# Side-chain replacements in a minibinder against an IPExxxVDY family protein

The starting design was a 70-residue minibinder that laid two helices against an IPExxxVDY family protein from Bacteroidota. All structures and outcomes here were computed, and none was measured at the bench.

Target sequence, possibly one domain of the protein: MARITKINALASEKMDFSTLGIRSELKDHELAYWLNLYFDLKLIARPEPTDVQSSGSVWEYNVFDGIDHKGEALCMVTNNSSGTKKGAPSGLSLFESTPEKNLLPSLKHWDYLLMAENAEFAFDLESALKRNPKITTASYFEAHTQLTQPETHLLYEIRNN

Starting binder: SSEQEEKIRKLREDFRKIKDEMARRFFDILENKSLSPKEKEEKLEELLEEMRKHRKNFEEKLEKILREDQ

Predicted starting complex, target first:
Amino acid sequence: MARITKINALASEKMDFSTLGIRSELKDHELAYWLNLYFDLKLIARPEPTDVQSSGSVWEYNVFDGIDHKGEALCMVTNNSSGTKKGAPSGLSLFESTPEKNLLPSLKHWDYLLMAENAEFAFDLESALKRNPKITTASYFEAHTQLTQPETHLLYEIRNN
Amino acid sequence: SSEQEEKIRKLREDFRKIKDEMARRFFDILENKSLSPKEKEEKLEELLEEMRKHRKNFEEKLEKILREDQ
């Protein structure tokens, strides 16, 4: 069986990128260093997180931009919020931690989403992640078959911003 | 050529071993409780720069093998 199956070449006409889900206990900066180390992706955090308003709050999500070895664009986004902008400092919860809020609820199993124009990169990354016990799993999939229309719009806006 | 292909395959295998060793050192740094967050960042940047040198060396050797067929 082909590892990626060529689905991306045929099914990605609406979105010219492929999506790799990553489930990992690494923090976003740690994962970015690992990916830069192993693949030289030059992932750099955007100066500002992306914001999503939901449930009366503005939720923040870190985004990283990079380039693979062929010069093709990469974008990695955290699927769990890094914080909120409104109501926050004096309205402490009992736990003081930011509540978990998925950027893309349809993909709640994945901690990070990496959007790549090069499908072969996703295959190589998946293989490398499986050889490292600190990275629990990774899987390549077609975003448009997994997401609602609003989620698809959001992901597209994040990548192109 | 078959000889060229064998040289490239061996070169890629050697480079993969370097990447795996660098990955192991990455996790050793993260798990080192005697390092402050700043010290970890500094060591990670040094590791990244070391890997960039290995990658450049790999690319130069690959180019040389490809040129030898001329």
């Amino acid at each position: 069986m082909a590892r990626i199956t060529k689905i991306n070449a045929l099914a990605s006409e609406k979105m010219d990128f492929s999506t790799l889900g990553i489930r990992s206990e690494l923090k976003d900066h740690e994962l970015a260093y690992w990916l830069n180390l192993y693949f030289d992706l030059k992932l750099i955090a955007r100066p500002e997180p992306t914001d999503v308003q939901s449930s009366g709050s503005v939720w923040e999500y870190n985004v990283f931009d990079g380039i693979d070895h062929k010069g093709e664009a990469l974008c990695m986004v955290t699927n769990n919020s890094s914080g909120t902008k409104k109501g926050a400092p004096s309205g402490l919860s009992l736990f003081e931690s930011t509540p978990e809020k998925n950027l893309l609820p349809s993909l709640k199993h994945w901690d990070y989403l990496l959007m790549a124009e090069n499908a072969e990169f996703a295959f190589d990354l998946e293989s490398a992640l499986k050889r490292n016990p600190k990275i629990t799993t990774a899987s390549y999939f077609e975003a448009h078959t997994q997401l609602t229309q609003p989620e698809t719009h959001l992901l597209y806006e994040i990548r192109n911003n | 050529s078959s000889e060229q292909e064998e040289k490239i395959r061996k070169l890629r295998e050697d480079f993969r071993k370097i990447k795996d060793e660098m990955a192991r050192r990455f996790f050793d740094i993260l798990e080192n409780k005697s390092l402050s967050p700043k010290e970890k960042e500094e060591k990670l940047e040094e590791l990244l720069e070391e890997m960039r040198k290995h990658r450049k060396n790999f690319e130069e050797k690959l180019e040389k093998i490809l040129r030898e067929d001329q």

The site centered on a target helix bearing Tyr33, Trp34, Leu37 and Tyr38. From the binder's first helix, Phe26 lay against the first three, Ala23 touched Trp34, and Lys19 and Asp20 met Tyr38. Binder Met22, Leu47, Leu48 and Met51 gathered around target Leu37. At the edges, binder Glu31 and Arg52 formed salt bridges with target Lys134 and Asp40, respectively.

Each variant was made by replacing binder residues in the best design so far. Replacements were carried forward only where stated.

## 1. Lys19His and Met22Leu

Note on Lys19His with Met22Leu: predicted binding went down sharply. Binder Lys19 had rested on target Tyr38, and binder Met22 on target Leu37. The variant could not be placed reliably. A ring and a branched chain may have fitted less well than the long, flexible originals, but their effects were not separated.

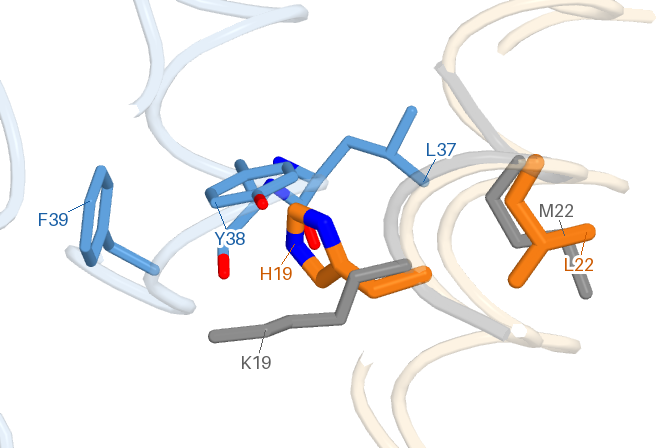
Lys19His and Met22Leu laid onto the earlier pose near target Leu37, Tyr38 and Phe39, with old side chains gray, new ones orange and target residues blue. These views use one predicted model apiece and draw its polar contacts as dashes; the discussion ignores those that don't recur across predictions.

## 2. Leu30Asn and Glu45Leu

The bottom line on Leu30Asn with Glu45Leu was poorer predicted binding. Binder Leu30 had touched target Glu30, while binder Glu45 had leaned on target Tyr33 and hydrogen-bonded to it. No dependable pose emerged. Asparagine offers less nonpolar surface and a leucine side chain cannot hydrogen-bond, so either might have contributed.

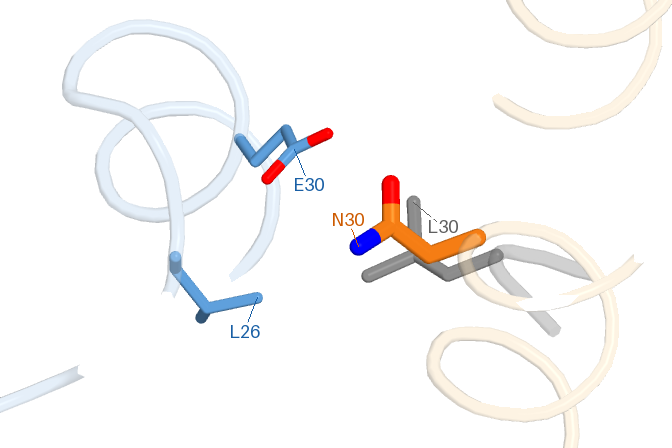
Leu30Asn beside target Leu26 and Glu30.

## 3. Ala23Tyr and Glu41Tyr

For the variant with Ala23Tyr and Glu41Tyr, binding was predicted to deteriorate greatly. Binder Ala23 had sat against target Trp34, whereas binder Glu41 had only grazed target Tyr33. Crowding from a large ring in place of a methyl group seemed plausible, although the new pose was too uncertain to confirm it.

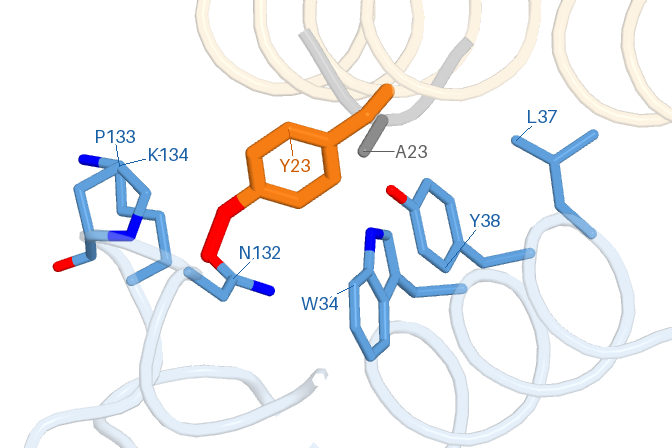
Ala23Tyr among target Trp34, Leu37, Tyr38 and Asn132.

## 4. Arg16Val

The Arg16Val variant was predicted to bind more avidly than the best design so far. Binder Arg16 had held its positive charge near target Arg131; valine merely brushed that residue and target Tyr38. Relief of repulsion probably explained the gain, which came even though binder Phe26 lost touch with target Leu37 and binder Glu31 lost its salt bridge. Val16 was carried forward.

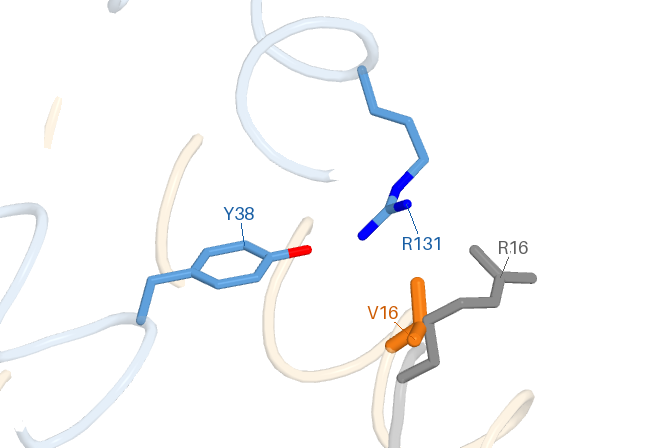
Arg16Val near target Tyr38 and Arg131.

## 5. Met51Gln and Arg55Met

The variant with Met51Gln and Arg55Met was classified as strongly affinity-reducing in the prediction. Binder Met51 had covered target Leu37. Binder Arg55 had hydrogen-bonded to the target backbone at Tyr38 and lain along Phe39 and Asp40. With no trustworthy new pose, added polarity beside the leucine and removal of arginine's hydrogen-bond donors both remained possible causes.

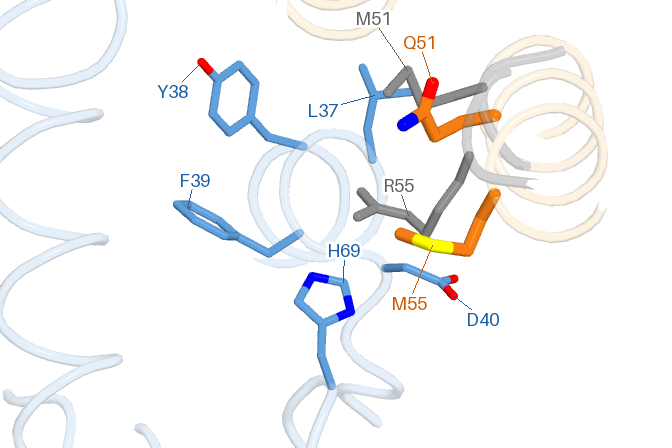
Met51Gln and Arg55Met with target Leu37, Tyr38, Phe39 and Asp40.

## 6. Lys19Met and Ala23Ser

Note on Lys19Met with Ala23Ser: predicted binding stayed about level. Methionine lay against target Tyr38 as lysine had. Serine turned alanine's nonpolar contact with target Trp34 into a hydrogen bond and also touched Tyr38. The two effects may have been small or may have canceled, and the variant was not kept.

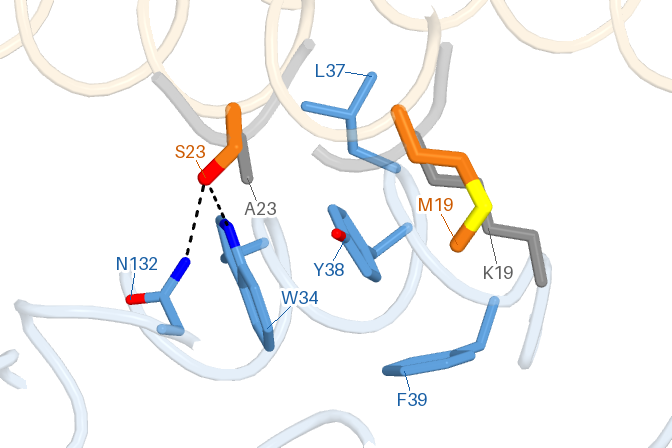
Lys19Met and Ala23Ser near target Trp34, Leu37, Tyr38 and Asn132.

## 7. Phe27Tyr

The bottom line on Phe27Tyr was much poorer computed binding. Binder Phe27 had rested against target Lys134, and the variant found no convincing placement. Tyrosine adds only a hydroxyl, which perhaps lacked room or a polar partner; the old contact alone did not explain so large a loss.

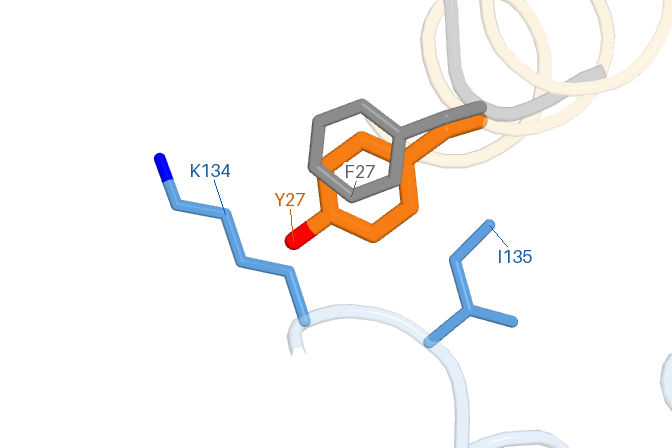
Phe27Tyr beside target Lys134 and Ile135.

## 8. Lys7Arg

For the Lys7Arg variant, binding was expected to persist roughly unchanged. Neither side chain made lasting contact with the target, and the positive charge was preserved. Binder Phe26 regained contact with target Leu37, without evident benefit.

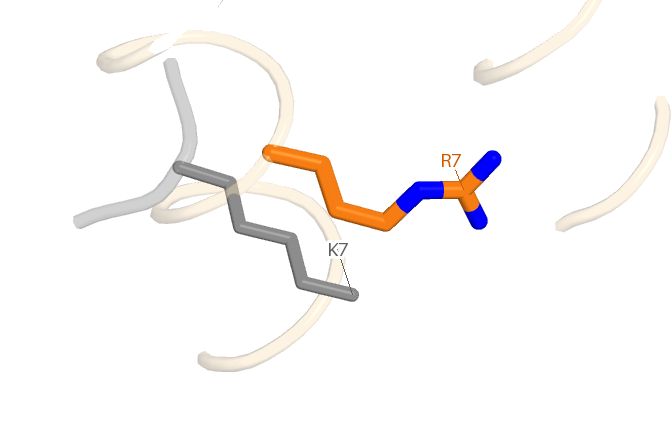
Lys7Arg, with no target residue close enough to be drawn.

## 9. Lys19Met and Leu47Glu

The variant with Lys19Met and Leu47Glu was predicted to bind far less avidly than the best design so far. Binder Lys19 and Leu47 had touched target Tyr38 and Leu37, respectively, and the new arrangement was unresolved. Since Met19 had been tolerated in variant 6, suspicion fell on placing a carboxylate in the hydrophobic cluster.

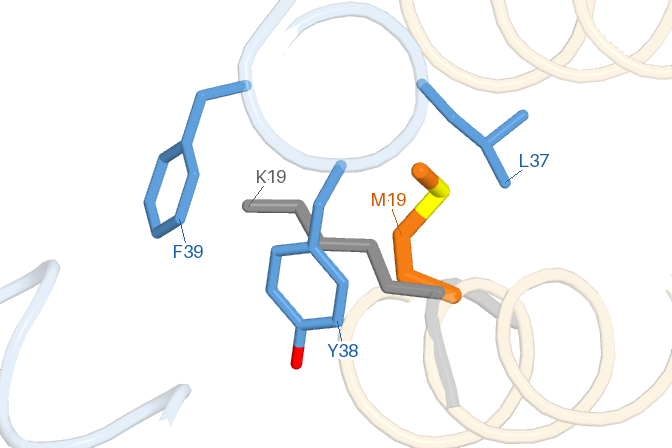
Lys19Met laid onto the earlier pose, near target Leu37, Tyr38 and Phe39.

## 10. Leu30Gln and Arg55Tyr

Leu30Gln with Arg55Tyr was classified as greatly reducing predicted affinity. Binder Leu30 had met target Glu30, and binder Arg55 had bonded to the target backbone near Asp40. No reliable pose remained. Glutamine is more polar than leucine, and tyrosine lacks arginine's charge and flexibility, so either could have been costly.

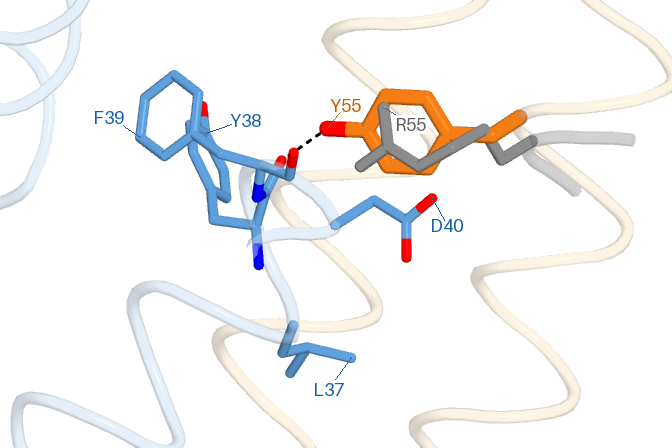
Arg55Tyr beside target Leu37, Tyr38, Phe39 and Asp40.

## 11. Ala23Ser and Leu66Lys

Note on Ala23Ser with Leu66Lys: predicted binding went up substantially, and both were carried forward. Where alanine had simply touched target Trp34, serine hydrogen-bonded to it and to target Asn132. Binder position 66 had no stable target contact before or after, and binder Arg55 lost contact with target Phe39.

A small hydroxyl reaching both an indole and an amide offered a plausible explanation. However, serine was never tried alone and variant 6 had brought no gain, so Lys66 may also have mattered.

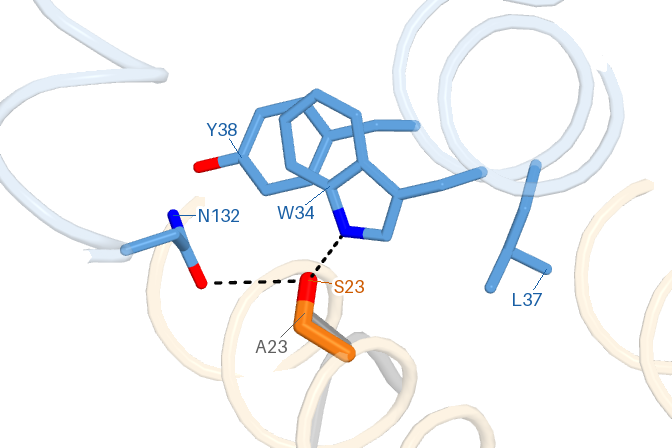
Ala23Ser among target Trp34, Leu37, Tyr38 and Asn132.

## 12. Lys19Arg and Leu48Lys

The bottom line on Lys19Arg with Leu48Lys was far poorer predicted binding. Arginine preserved the contact with target Tyr38. Binder Leu48 had nestled against target Tyr33, Asn36 and Leu37, but lysine only skimmed Tyr33 and Leu37, and binder Ser23 lost its bond to target Asn132. These losses apparently outweighed added contacts from binder Phe27 and the restored salt bridge from binder Glu31.

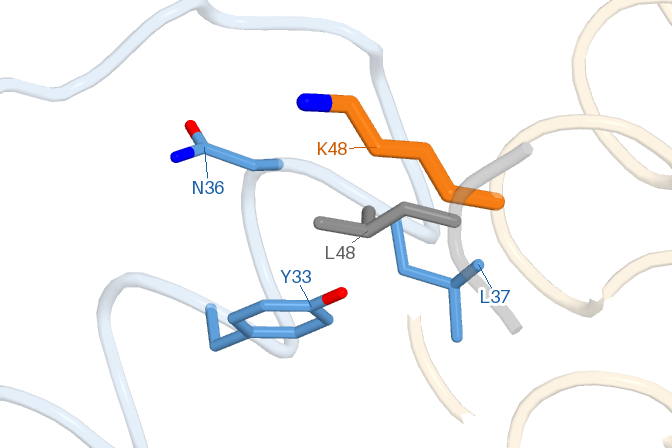
Leu48Lys beside target Tyr33, Asn36 and Leu37.

## 13. Asp20Thr and Phe26Met

For the variant with Asp20Thr and Phe26Met, binding was predicted to deteriorate. Binder Asp20 had hydrogen-bonded to target Tyr38, whereas threonine found no steady partner. Binder Phe26 had fitted among target Glu30, Tyr33, Trp34 and Ile135, while methionine met Tyr33 and Asn36. The binder also adopted a different pose, which made the loss hard to assign.

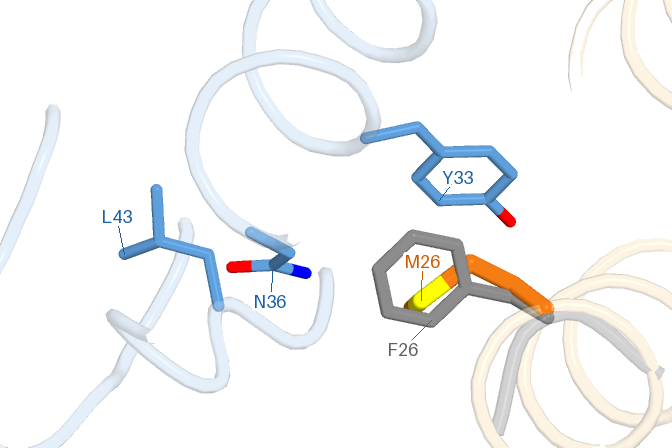
Phe26Met near target Tyr33, Asn36 and Leu43, with the old binder laid onto the new pose.

## 14. Phe26Leu and Met51Leu

The variant with Phe26Leu and Met51Leu was expected to bind much less avidly than the best design so far. Binder Leu51 still touched target Leu37. Binder Leu26 reached target Tyr33, Trp34 and Leu37 but missed Glu30 and Ile135, and binder Ser23 let go of target Asn132. Losing the ring probably mattered more than the contacts gained by binder Lys19 and Phe27.

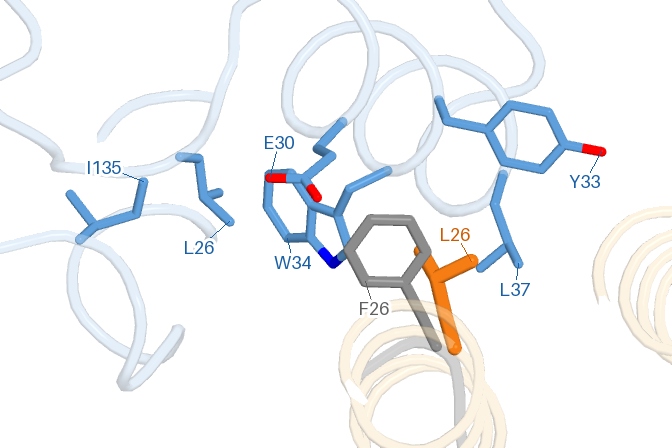
Phe26Leu among target Glu30, Tyr33, Trp34, Leu37 and Ile135.

## 15. Asp20Trp

Asp20Trp was classified as affinity-reducing in the prediction. Like aspartate, tryptophan hydrogen-bonded to target Tyr38, and it also spread over Tyr38, Arg131 and Asn132. Binder Phe27 and Glu31 gained contacts too. The cost may have come from the lost bond between binder Ser23 and target Asn132, or from removing a negative charge near target Arg131.

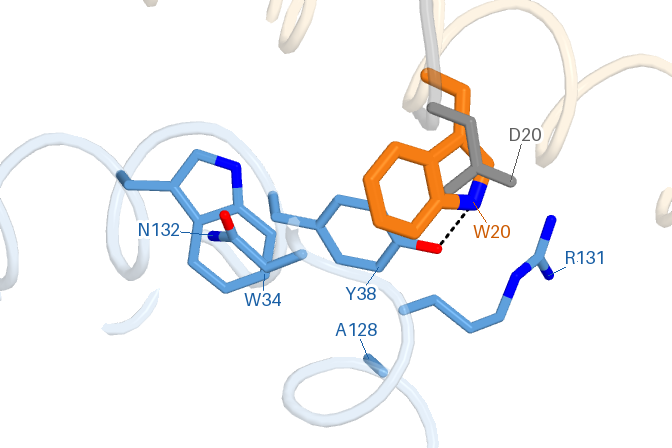
Asp20Trp near target Trp34, Tyr38, Arg131 and Asn132.

## 16. Phe26Ile

Note on Phe26Ile: computed binding fell steeply. Isoleucine touched target Trp34 and Leu37 but gave up the ring's contacts with Glu30, Tyr33 and Ile135. Binder Ser23 again lost target Asn132, and gains at binder Phe27 and Glu31 did not compensate. This single replacement suggested that position 26 needed phenylalanine's shape as well as its hydrophobicity.

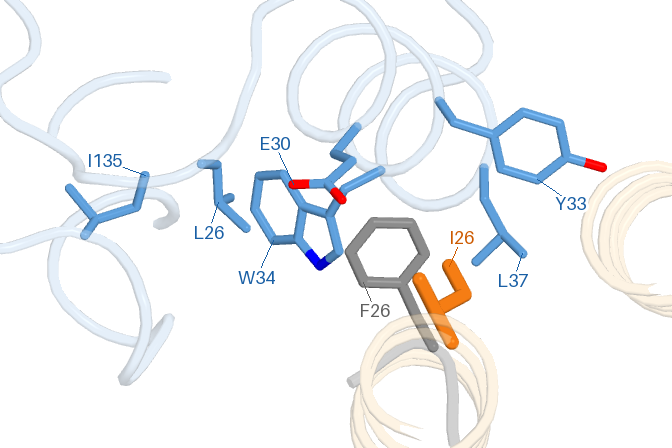
Phe26Ile with target Glu30, Tyr33, Trp34, Leu37 and Ile135.

## 17. Phe26Gln

The bottom line on Phe26Gln was much poorer predicted binding. The binder could no longer be positioned with confidence. A flexible, polar amide was presumably a poor substitute for a flat ring among target Tyr33, Trp34 and Ile135.

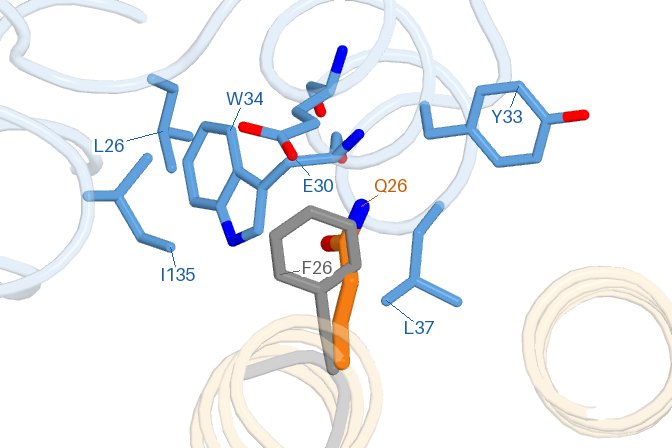
Phe26Gln laid onto the earlier pose, among target Glu30, Tyr33, Trp34, Leu37 and Ile135.

## 18. Ser23Phe and Phe27Arg

For the variant with Ser23Phe and Phe27Arg, binding was expected to deteriorate severely. Binder Ser23 had bonded to target Trp34 and Asn132, and binder Phe27 had lain against target Lys134. The new pose was uncertain. Phenylalanine may have crowded the serine's site, while arginine may have been repelled by the lysine.

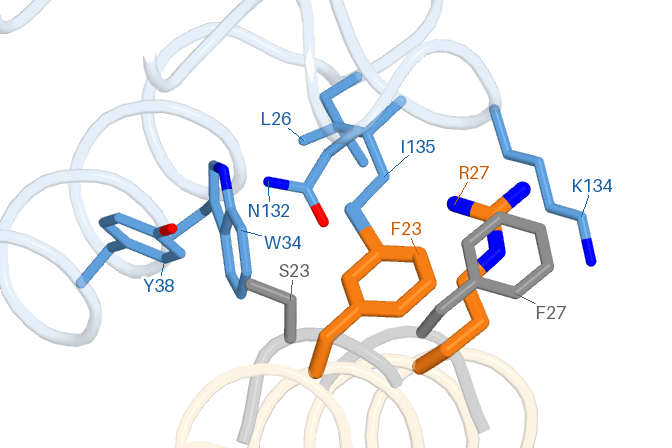
Ser23Phe and Phe27Arg near target Trp34, Tyr38, Asn132 and Lys134.

## 19. Asp20Met and Ser23Val

The variant with Asp20Met and Ser23Val was predicted to bind far less avidly than the best design so far. Methionine scarcely reached target Tyr38, aspartate's former hydrogen-bond partner. Valine leaned on that tyrosine in place of serine's bonds to target Trp34 and Asn132. Losing these polar links probably outweighed new contacts from binder Lys19 and Phe27.

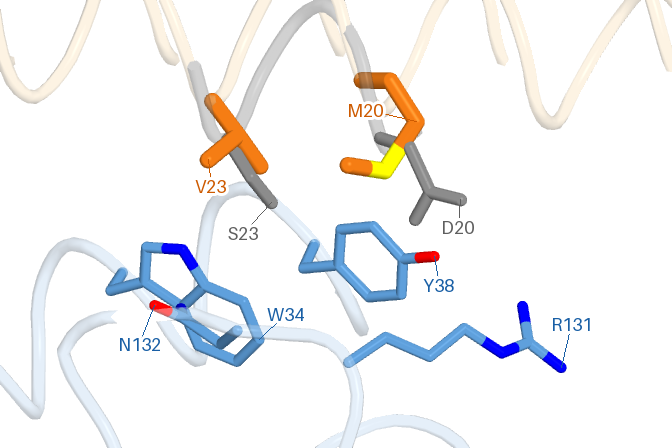
Asp20Met and Ser23Val beside target Trp34, Tyr38, Arg131 and Asn132.

## The final design

The best design overall was variant 11, carrying Arg16Val, Ala23Ser and Leu66Lys. It was predicted to bind far better than the starting design, with a confidently modelled interface.

Final binder: SSEQEEKIRKLREDFVKIKDEMSRRFFDILENKSLSPKEKEEKLEELLEEMRKHRKNFEEKLEKIKREDQ

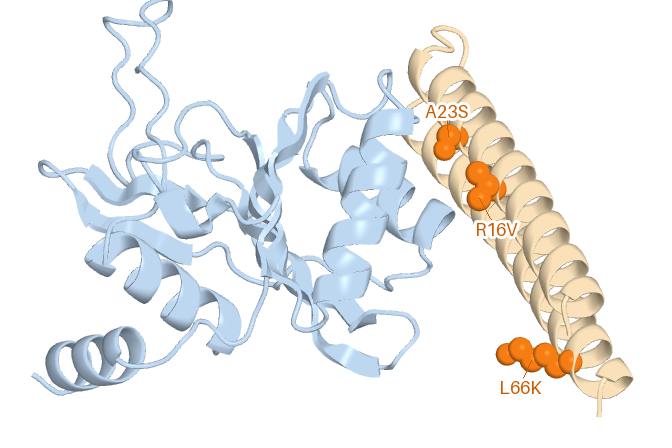
The whole final complex, with the target pale blue, the binder pale orange and side chains that differ from the start as orange spheres.

## What this target wants from a binder

The predictions favored hydrophobic coverage of target Tyr33, Trp34 and Leu37. Phenylalanine suited binder position 26, where every alternative tried fared worse. Binder Met22, Leu47, Leu48 and Met51 enclosed target Leu37, and binder Leu44 covered target Tyr33. Variants with polar or charged residues at 47, 48 or 51 fared far worse, although each included a second replacement.

Around that core, the predictions favored a small residue at binder position 23, ideally a serine reaching target Trp34 and Asn132, and an uncharged valine over arginine at 16. They also favored keeping binder Asp20 and Lys19 on target Tyr38, binder Phe27 on target Lys134, binder Leu30 on target Glu30, and binder Arg55 on the target backbone, though much of that evidence came from paired replacements.

The changes to avoid appeared to be positive charge near target Arg131, bulk at binder position 23, polarity in the hydrophobic core, and even an added hydroxyl on binder Phe27. Extra contact did not in itself improve predicted binding, as Asp20Trp showed.